Stepwise substitution of a nanobody against an N-acetyltransferase domain-containing protein

The target is an N-acetyltransferase domain-containing protein with the sequence: MLADGSHDIPPGKVVEVTTYLEMRRPPPARGGAMPEGCTIRHVTDPDPAWYRALFLRVGGADWLWFSRLRLSEAALGAAITDPGVEVYAVECQGRAEGLLELDSRDGESCELAYFGLTPALIGQGVGRALMNFAIERAFSRPITRFHVHTCQLDSPQALGFYRRAGFTPVRQSVEVSDDPRLTGDLPPEAGSHVPIFRP

The starting binder, a nanobody numbered sequentially rather than by an antibody scheme, is: EVQLQESGGGLVQAGGSLRLSCAASGSISSLYIMGWYRQAPGKQREVVAVINSGGRAFYVDSVKGRFTISRDNAKNTVYLQMNSLKPEDTAVYYCNVLNIRRGGVWEWGKGTLVTVSS

The two are predicted to dock like this:
């Protein structure tokens, strides 16, 4: 339990205030179809190199997503091809510009593990359409909980987006990690809005 | 607390075979990636093979065609069948499991020595 007050963070770290959100049943259907020229493709046998490249473009470069990037190629391949994991790409003009990953390995819940779009797709209704697809896909099985987490390092629009989609905040945590730009998991220029504090 | 116990290591002549096994016990809530890593003297620990909850296996190039990873989910046990062994396969072999959460946590066994003589 953190006491009231200031808590100094050692140099070389990043701090995340993580909000956990959940949805216990599908909300009323929303409108919003995928724009013309974009499709959602189920990537049934994702190549780790392709996945890493897309992961970096949708989350690593701007929002400091690093967890998939720290895995060995073998471990990443094992994770993204697990039968309980579904990987989808949003493809526009023949190029992957969005990533959706659903994780249903525990059987009773589904996690929205990754949901991200490149800057090329922002503001075109793709996020809403992809979220409608994700909700329908998650509840296609008799799950009791569809859940997601986000932190202040993510897009400033993310929390509001999840709430508008029907997710309810249920808890928070503070997480401290080695800065991925200093460990080599991400380039030094990633997440330019987040300062680097070098040891 | 997760505990990992490796067995099956030993001394073998080049061209021979060994079968490693590793049983996982304790507070294991979701074991869905299990693997074998090895560390030769003076080298960093490297992946050998990993296997997901559905039984799909991944190998480092140097062991493809010679080594086979498999698992028994009911026993929480992972196996490594090592055939056509070479002196460069000499290392301490470590079993692991990945409890994937934000940040990930690897749980490691104590290791078992494999020595391949020429």
């Amino acid at each position: 339990m953190l006491a009231d007050g200031s808590h100094d963070i050692p140099p070389g770290k990043v701090v995340e205030v993580t909000t956990y959100l959940e949805m216990r049943r599908p909300p009323p259907a929303r409108g919003g179809a995928m724009p013309e020229g974009c499709t959602i493709r189920h990537v049934t046998d994702p190549d780790p190199a392709w996945y890493r490249a897309l992961f970096l473009r949708v989350g690593g470069a701007d929002w400091l997503w690093f967890s998939r990037l720290r895995l060995s190629e073998a471990a990443l391949g094992a994770a993204i091809t697990d039968p309980g994991v579904e990987v989808y790409a949003v493809e526009c003009q023949g190029r992957a510009e969005g990533l959706l990953e659903l994780d249903s390995r525990d059987g009773e819940s589904c996690e929205l593990a990754y949901f991200g779009l490149t800057p090329a797709l922002i503001g075109q209704g793709v996020g809403r359409a992809l979220m409608n697809f994700a909700i329908e896909r998650a509840f296609s099985r008799p799950i009791t909980r569809f859940h997601v987490h986000t932190c202040q390092l993510d897009s400033p629009q993310a929390l509001g987006f999840y709430r508008r989609a029907g997710f309810t905040p249920v808890r928070q945590s503070v997480e401290v990690s080695d800065d991925p730009r200093l460990t080599g998991d991400l380039p030094p220029e990633a997440g330019s809005h987040v300062p680097i504090f070098r040891p | 607390e997760v505990q990992l116990q490796e067995s099956g290591g030993g001394l073998v002549q080049a061209g021979g075979s060994l079968r490693l096994s590793c049983a996982a016990s304790g507070s294991i809530s979701s074991l869905y990636i299990m693997g074998w890593y090895r560390q030769a003297p003076g080298k960093q620990r490297e992946v050998v093979a990993v296997i997901n909850s559905g039984g799909r296996a991944f190998y480092v190039d140097s062991v493809k065609g010679r080594f086979t990873i498999s698992r028994d989910n009911a026993k929480n046990t992972v196996y490594l069948q090592m055939n056509s062994l070479k002196p460069e396969d000499t290392a301490v072999y470590y079993c692991n499991v990945l409890n994937i959460r934000r940040g990930g946590v690897w749980e490691w066994g104590k290791g078992t020595l494999v020595t391949v003589s020429s």

All structures and binding effects described here come from computation, not experiment.

In the first round, I33F is expected to weaken binding. Ile33, in the binder's CDR1, rests against Ala78 and Ala79 on a target helix. Phenylalanine keeps both contacts and also reaches the target's Asp82, so the loss may reflect an aromatic ring sitting poorly beside a carboxylate. The starting design remains the incumbent, the best design so far.

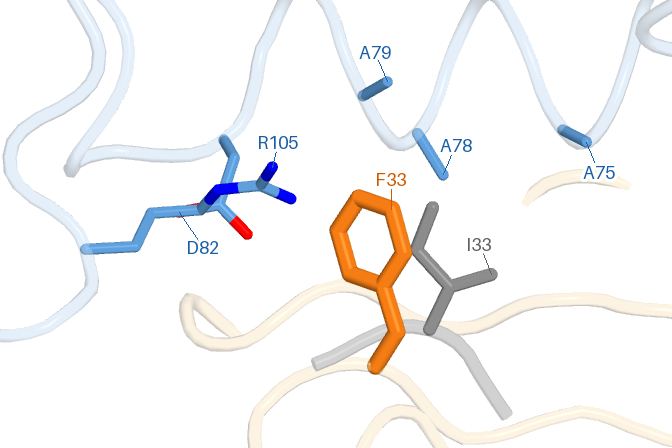
I33F beside target Ala78, Ala79 and Asp82, with the old side chain gray, the new one orange and target residues blue. Only one of the repeated predictions is pictured each time, with dashes for its possible hydrogen bonds; only those that persist from model to model count as bonds in the text.

If the binder undergoes G54N, its complex with the target is predicted to form far less readily. Gly54 in CDR2 only grazes the target's Asp82 and Pro83, and the asparagine variant cannot be placed on the target reliably. The loop may need glycine's small size or backbone freedom. Glycine stays.

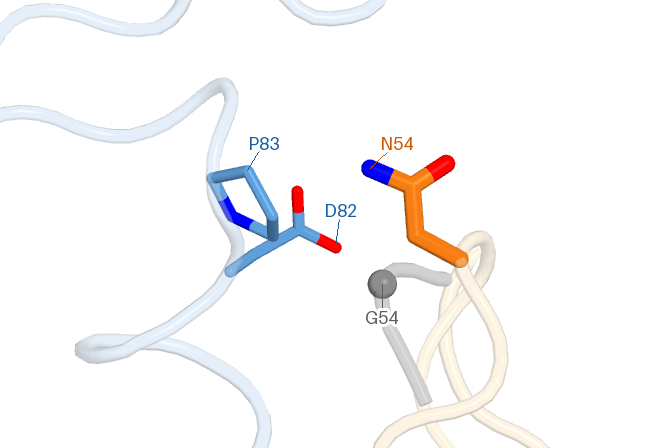
G54N near target Asp82 and Pro83.

Introducing I33F, S53F, R56G and L98M together sharply lowers predicted binding and leaves no dependable model of the complex. In the incumbent's CDR2, Ser53 hydrogen-bonds to target Asp82, while Arg56 forms a salt bridge with target Asp45 and leans on Thr81. Leu98 in CDR3 merely brushes target Leu71. Removing the hydroxyl and the charge plausibly compounds the cost of I33F, but the blame cannot be apportioned. The set is discarded.

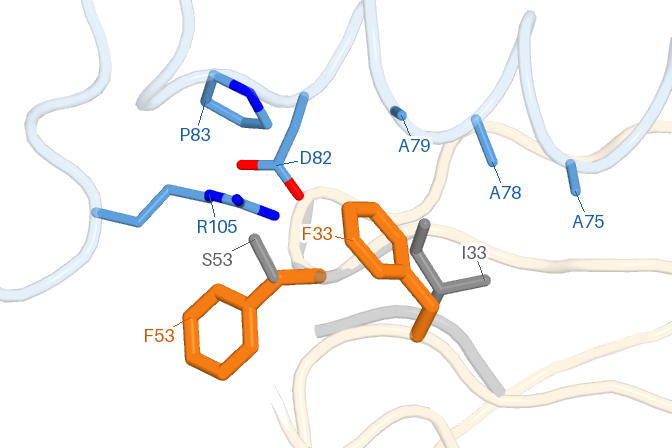
I33F and S53F, laid onto the earlier design's pose, with target Ala78, Ala79, Asp82 and Pro83.

In the fourth round, G103S renders the modelled binder stickier toward the target. The backbone of Gly103, in CDR3, hydrogen-bonds to target Arg70, whereas the serine has no lasting contact at this stage. Nearby, the binder's Ile100 gains contact with target Ala79. The benefit may therefore be indirect, arising from a change in how the loop sits. This variant becomes the incumbent.

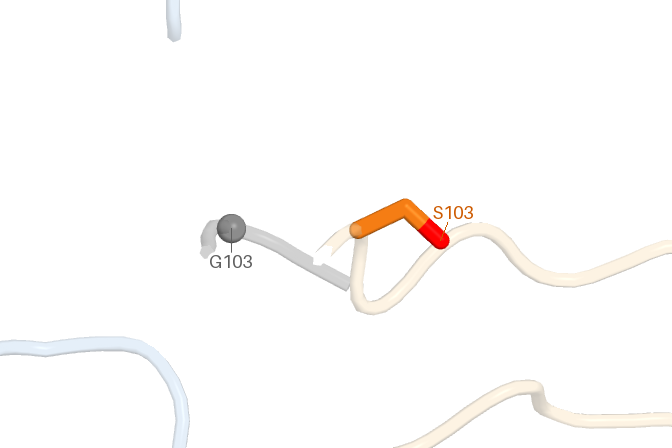
G103S, with the old binder laid onto the new pose and no target residue close enough to be drawn.

Carrying L31T, M34L, G104E and W106L, the binder is predicted to attach more firmly. In CDR1, Thr31 keeps leucine's backbone hydrogen bond and packing with target Arg105 but lets go of target Asp106. In CDR3, replacing Trp106 removes a contact with target Leu71. Binder positions 34 and 104 make no consistent contact before or after, while the binder's Val50 gains target Ala78. These changes do not readily explain the gain or single out a cause, and all four substitutions are carried forward.

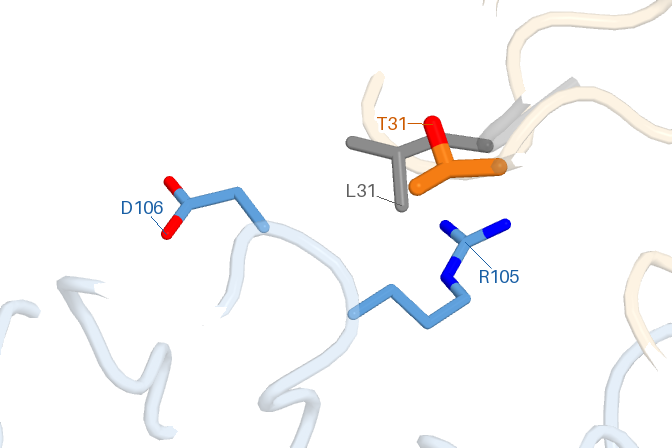
L31T beside target Arg105 and Asp106.

The binder is next modified through I33V, and its computed affinity holds roughly steady. The shorter valine keeps target Ala78 but no longer reaches Ala79. Elsewhere, the binder's Arg101 gains a salt bridge with target Asp103 while approaching the like charge of target Arg105. Position 33 appears to tolerate trimming better than enlargement, and the incumbent keeps isoleucine.

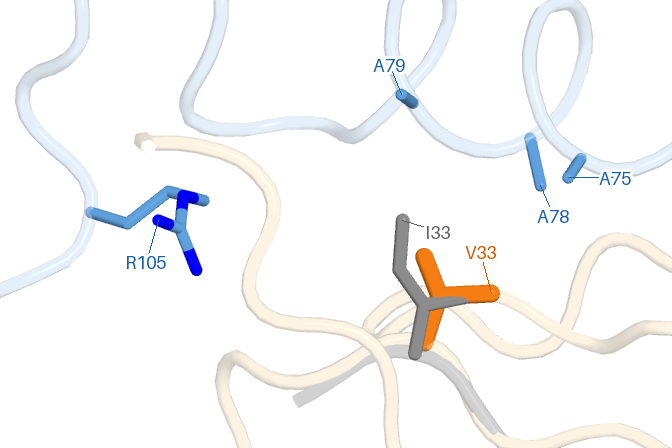
I33V with target Ala75, Ala78, Ala79 and Arg105.

E104Q is expected to leave binding essentially as it is. Neither glutamate nor glutamine at this CDR3 position holds a contact with the target, which suggests that the negative charge acquired in the fifth round is dispensable. Glu104 is retained.

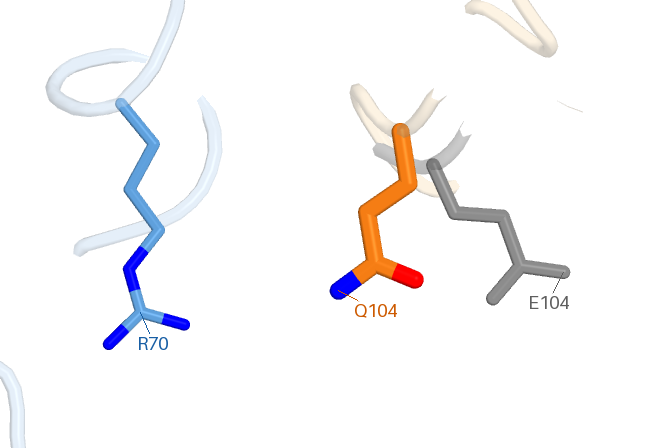
E104Q near target Arg70.

With L98M alone, the complex is predicted to form about as readily as before. The incumbent's Leu98 now lies against target Leu71, and methionine extends that contact to Ala75. The binder's Arg101 again pairs with target Asp103 and nears target Arg105. The wider hydrophobic contact brings no net advantage, so leucine stays.

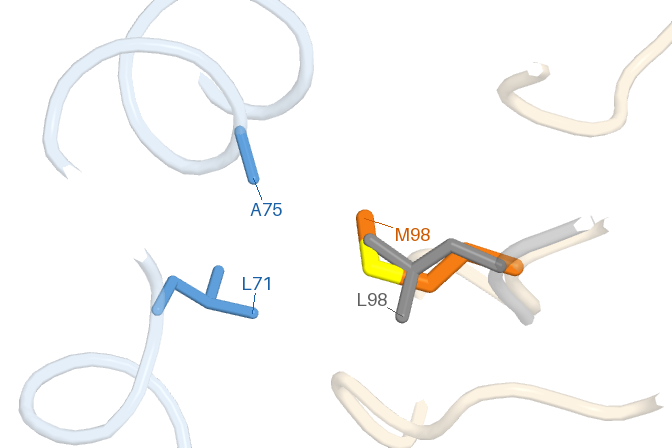
L98M beside target Leu71 and Ala75.

Introducing L98Y lowers predicted binding to the target. Tyrosine meets target Leu71 just as leucine does, so the contacts alone do not account for the loss. Since methionine is tolerated, the site may prefer a flexible, nonpolar chain to a rigid ring bearing a hydroxyl. The incumbent stands.

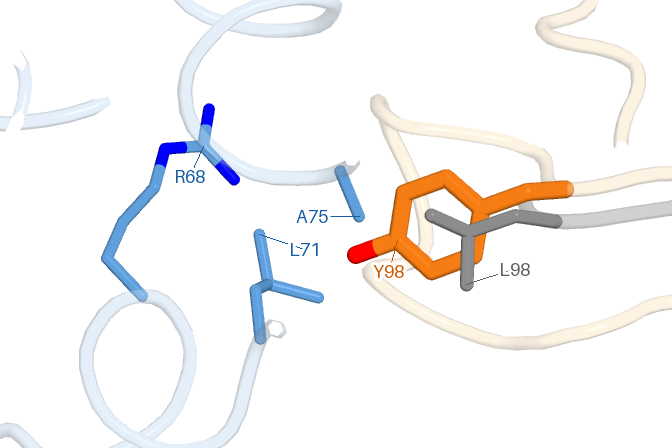
L98Y with target Arg68, Leu71 and Ala75.

In the tenth round, S53H makes the modelled binder less sticky toward the target. Ser53 hydrogen-bonds to target Asp82 through both backbone and side chain, whereas histidine only skims it. The binder's Val50 also loses target Ala78, and Arg101 once more bridges to target Asp103 close to Arg105. A small hydroxyl probably fits this carboxylate in a way that the bulkier imidazole cannot, and serine is kept.

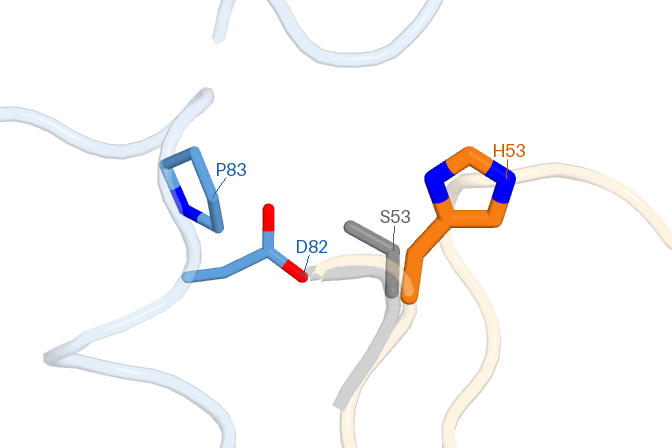
S53H beside target Asp82 and Pro83.

Carrying R102K, the binder is expected to attach with about equal firmness. Arg102 in CDR3 forms a salt bridge with target Glu175; lysine gives this up and makes only glancing contact with target Ser67. The binder's Arg101 also moves near target Arg105. The bridge thus seems to contribute little in this design, perhaps because pairing charges costs them their hydration. Arginine remains.

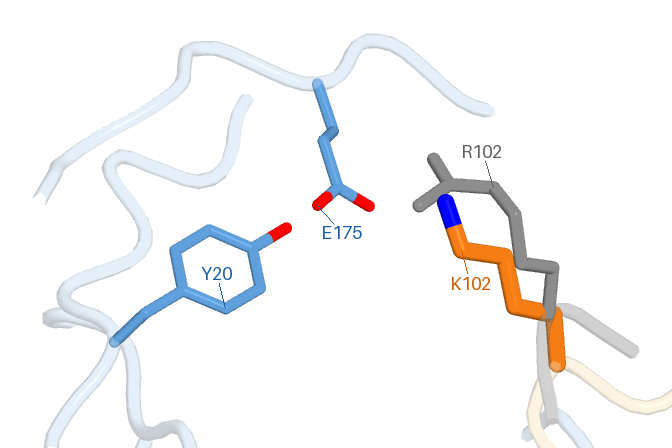
R102K with target Tyr20 and Glu175.

When the binder is modified through I100P, its predicted affinity rises. Ile100 in CDR3 touches the target's Leu71, Ala79 and Arg105. Proline keeps only Arg105 but adds a backbone hydrogen bond to target Arg68. Its neighbour Arg101 now settles against target Asp103, forming a salt bridge and a hydrogen bond to that residue's backbone. In exchange, the binder loses the hydrogen bond from Thr31 to target Arg105, the packing of Val50 on target Ala78 and that of Asn52 on target Asp82. Proline restricts the backbone and may hold CDR3 in a shape suited to these polar contacts. The variant becomes the incumbent.

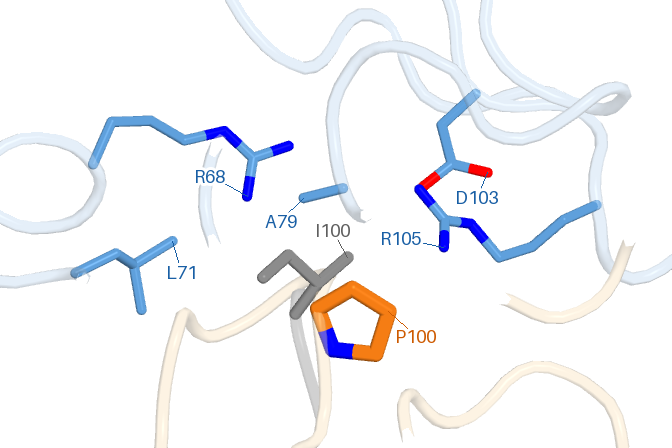
I100P among target Arg68, Leu71, Ala79, Asp103 and Arg105.

T31V is expected to leave binding much as it is. Valine resembles threonine in shape, with a methyl in place of the hydroxyl, and both lie against target Arg105. The hydroxyl therefore appears unnecessary for this CDR1 contact. The incumbent keeps Thr31.

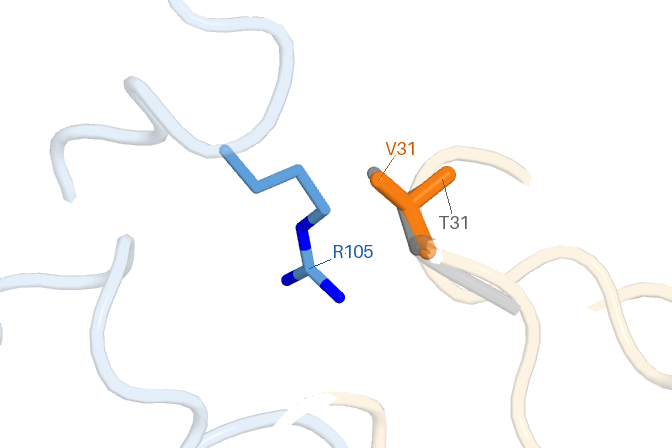
T31V beside target Arg105.

If the binder undergoes S103L, the complex is predicted to form far less readily. By now the binder's Ser103 is closely engaged, nestling against target Ser67 and Leu71 and hydrogen-bonding to Arg68 through its side chain and to Arg70 through its backbone. Leucine retains only the contact with Ser67. The binder's Arg102 also loses its backbone hydrogen bond to target Arg70 and its bridge to Glu175, and Arg101 no longer packs against target Asp103. A larger, nonpolar side chain apparently dislodges this stretch of CDR3, and it is rejected.

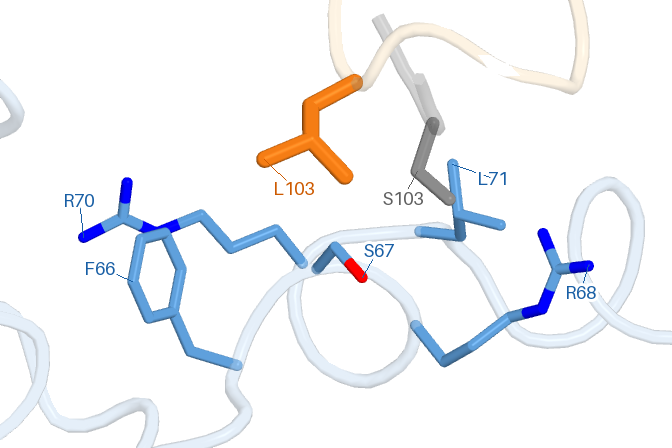
S103L among target Ser67, Arg68, Arg70 and Leu71.

Introducing V50I, N52K, G54A and S103A greatly lowers predicted binding, and no trustworthy bound arrangement emerges. In the incumbent, Val50 touches target Ala74, Gly54 grazes target Pro83, and Asn52 sits on target Ala78, hydrogen-bonding to its backbone and to Thr81. Lysine is a poor stand-in for that short amide, and alanine at 103 lacks the hydroxyl that bonds to target Arg68. Either could matter, as could the loss of glycine, but none is isolated here. The incumbent is unchanged.

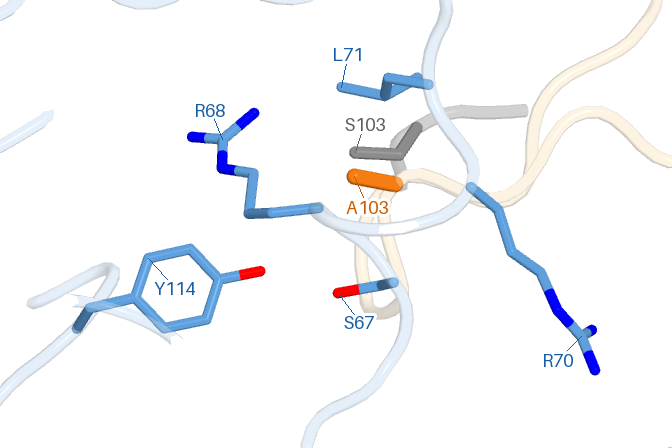
S103A with target Ser67, Arg68, Arg70, Leu71 and Tyr114.

In the sixteenth round, S103H renders the modelled binder much less sticky. Like leucine, histidine keeps only target Ser67 from among serine's partners. The binder's Arg102 again loses target Arg70 and Glu175, and Arg101 loses its hydrogen bond to the backbone of target Asp103. Because a polar and a nonpolar replacement fare alike, size is the likelier problem. Serine stays.

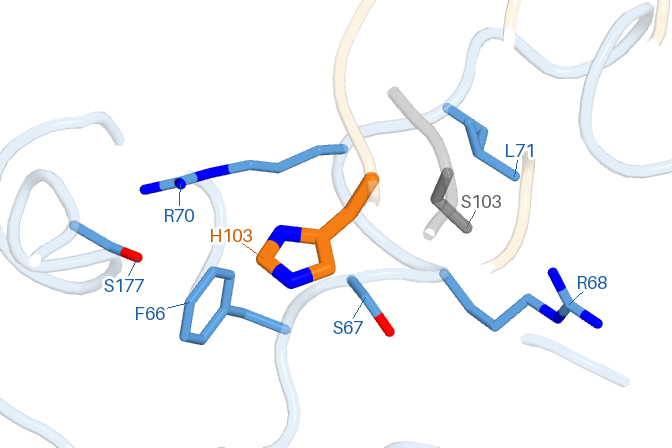
S103H among target Ser67, Arg68, Arg70 and Leu71.

Carrying V50M, the binder is predicted to attach about as firmly as the incumbent. Val50 in CDR2 touches target Ala74, and methionine reaches Ala75 as well, while the binder's Arg101 moves away from the like charge of target Arg105. Both changes look favorable but yield no clear gain, so valine is retained.

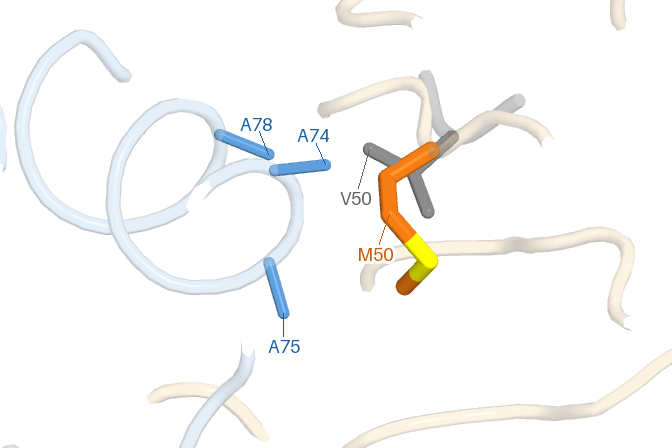
V50M beside target Ala74, Ala75 and Ala78.

The binder is then modified through G54D, R56F, S103A and E104T, and its computed affinity falls steeply. Asp54 presses on target Pro83, which glycine only grazes, and Phe56 meets the same proline at the expense of arginine's contacts with target Asp45 and Thr81. Ala103 lies against target Ser67, Arg70 and Leu71 without serine's hydrogen bonds, and Thr104 loses a faint contact with Arg70. Elsewhere, Pro100 leaves target Arg105 as Thr31 regains its hydrogen bond there, and Arg101 trades its packing and hydrogen bond with target Asp103 for hydrogen bonds to target Ser67 and Ala113. The lost polar contacts are a plausible cause, though no single substitution can be blamed. The set is discarded.

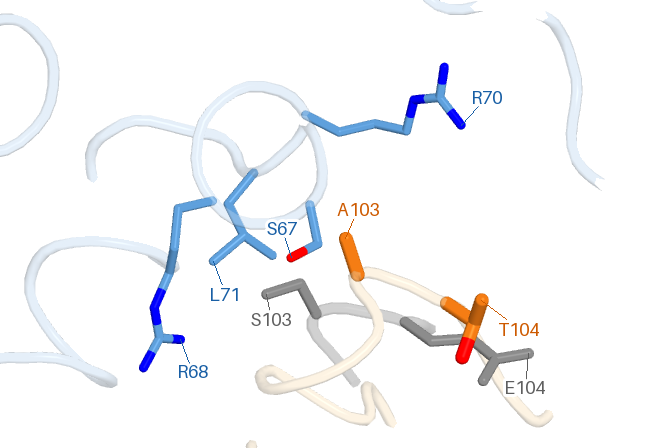
S103A and E104T with target Ser67, Arg68, Arg70 and Leu71.

The best design overall is the incumbent from the twelfth round, carrying L31T, M34L, I100P, G103S, G104E and W106L. It is predicted to bind far better than the starting design, and its interface is modelled with confidence. Its sequence is: EVQLQESGGGLVQAGGSLRLSCAASGSISSTYILGWYRQAPGKQREVVAVINSGGRAFYVDSVKGRFTISRDNAKNTVYLQMNSLKPEDTAVYYCNVLNPRRSEVLEWGKGTLVTVSS

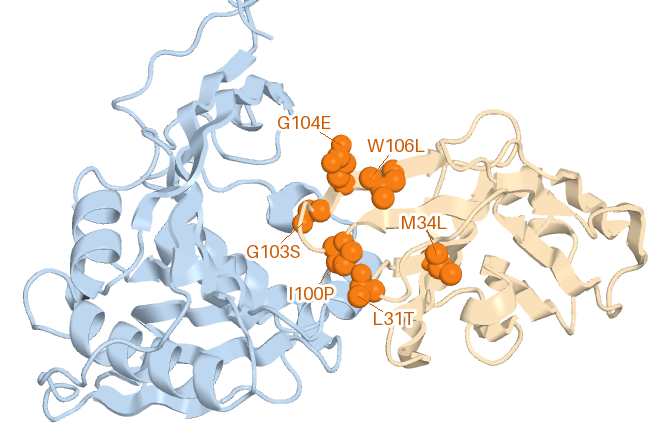
The whole final complex, with the target pale blue, the binder pale orange and the side chains that differ from the start as orange spheres.

The predictions favor a binder that covers the target's alanine-rich helix with nonpolar side chains and secures its edges with polar ones. The binder's Ile33, Val50 and Phe58 together cover target Ala74, Gly77, Ala78, Ala79 and Thr81. Aliphatic residues suit binder positions 33, 50 and 98, with valine tolerated at the first and methionine at the other two. In CDR2, the favored arrangement has a small hydroxyl at 53 for target Asp82 and glycine at 54. It also keeps the amide of Asn52 for target Ala78 and Thr81 and the charge of Arg56 for target Asp45, although these two are changed only in combinations.

In CDR3, the predictions favor proline at 100 and serine at 103, both hydrogen-bonded to target Arg68. Between them, Arg101 pairs with the target's acidic Asp103, Asp106 and Glu111, and Arg102 reaches target Arg70 and Glu175, though lysine serves about as well before the proline is introduced. Binder positions 31 and 104 accept similarly shaped replacements. The changes to avoid are aromatic rings at 33 and 98, bulky side chains at 53 and 103, and giving up the glycine at 54.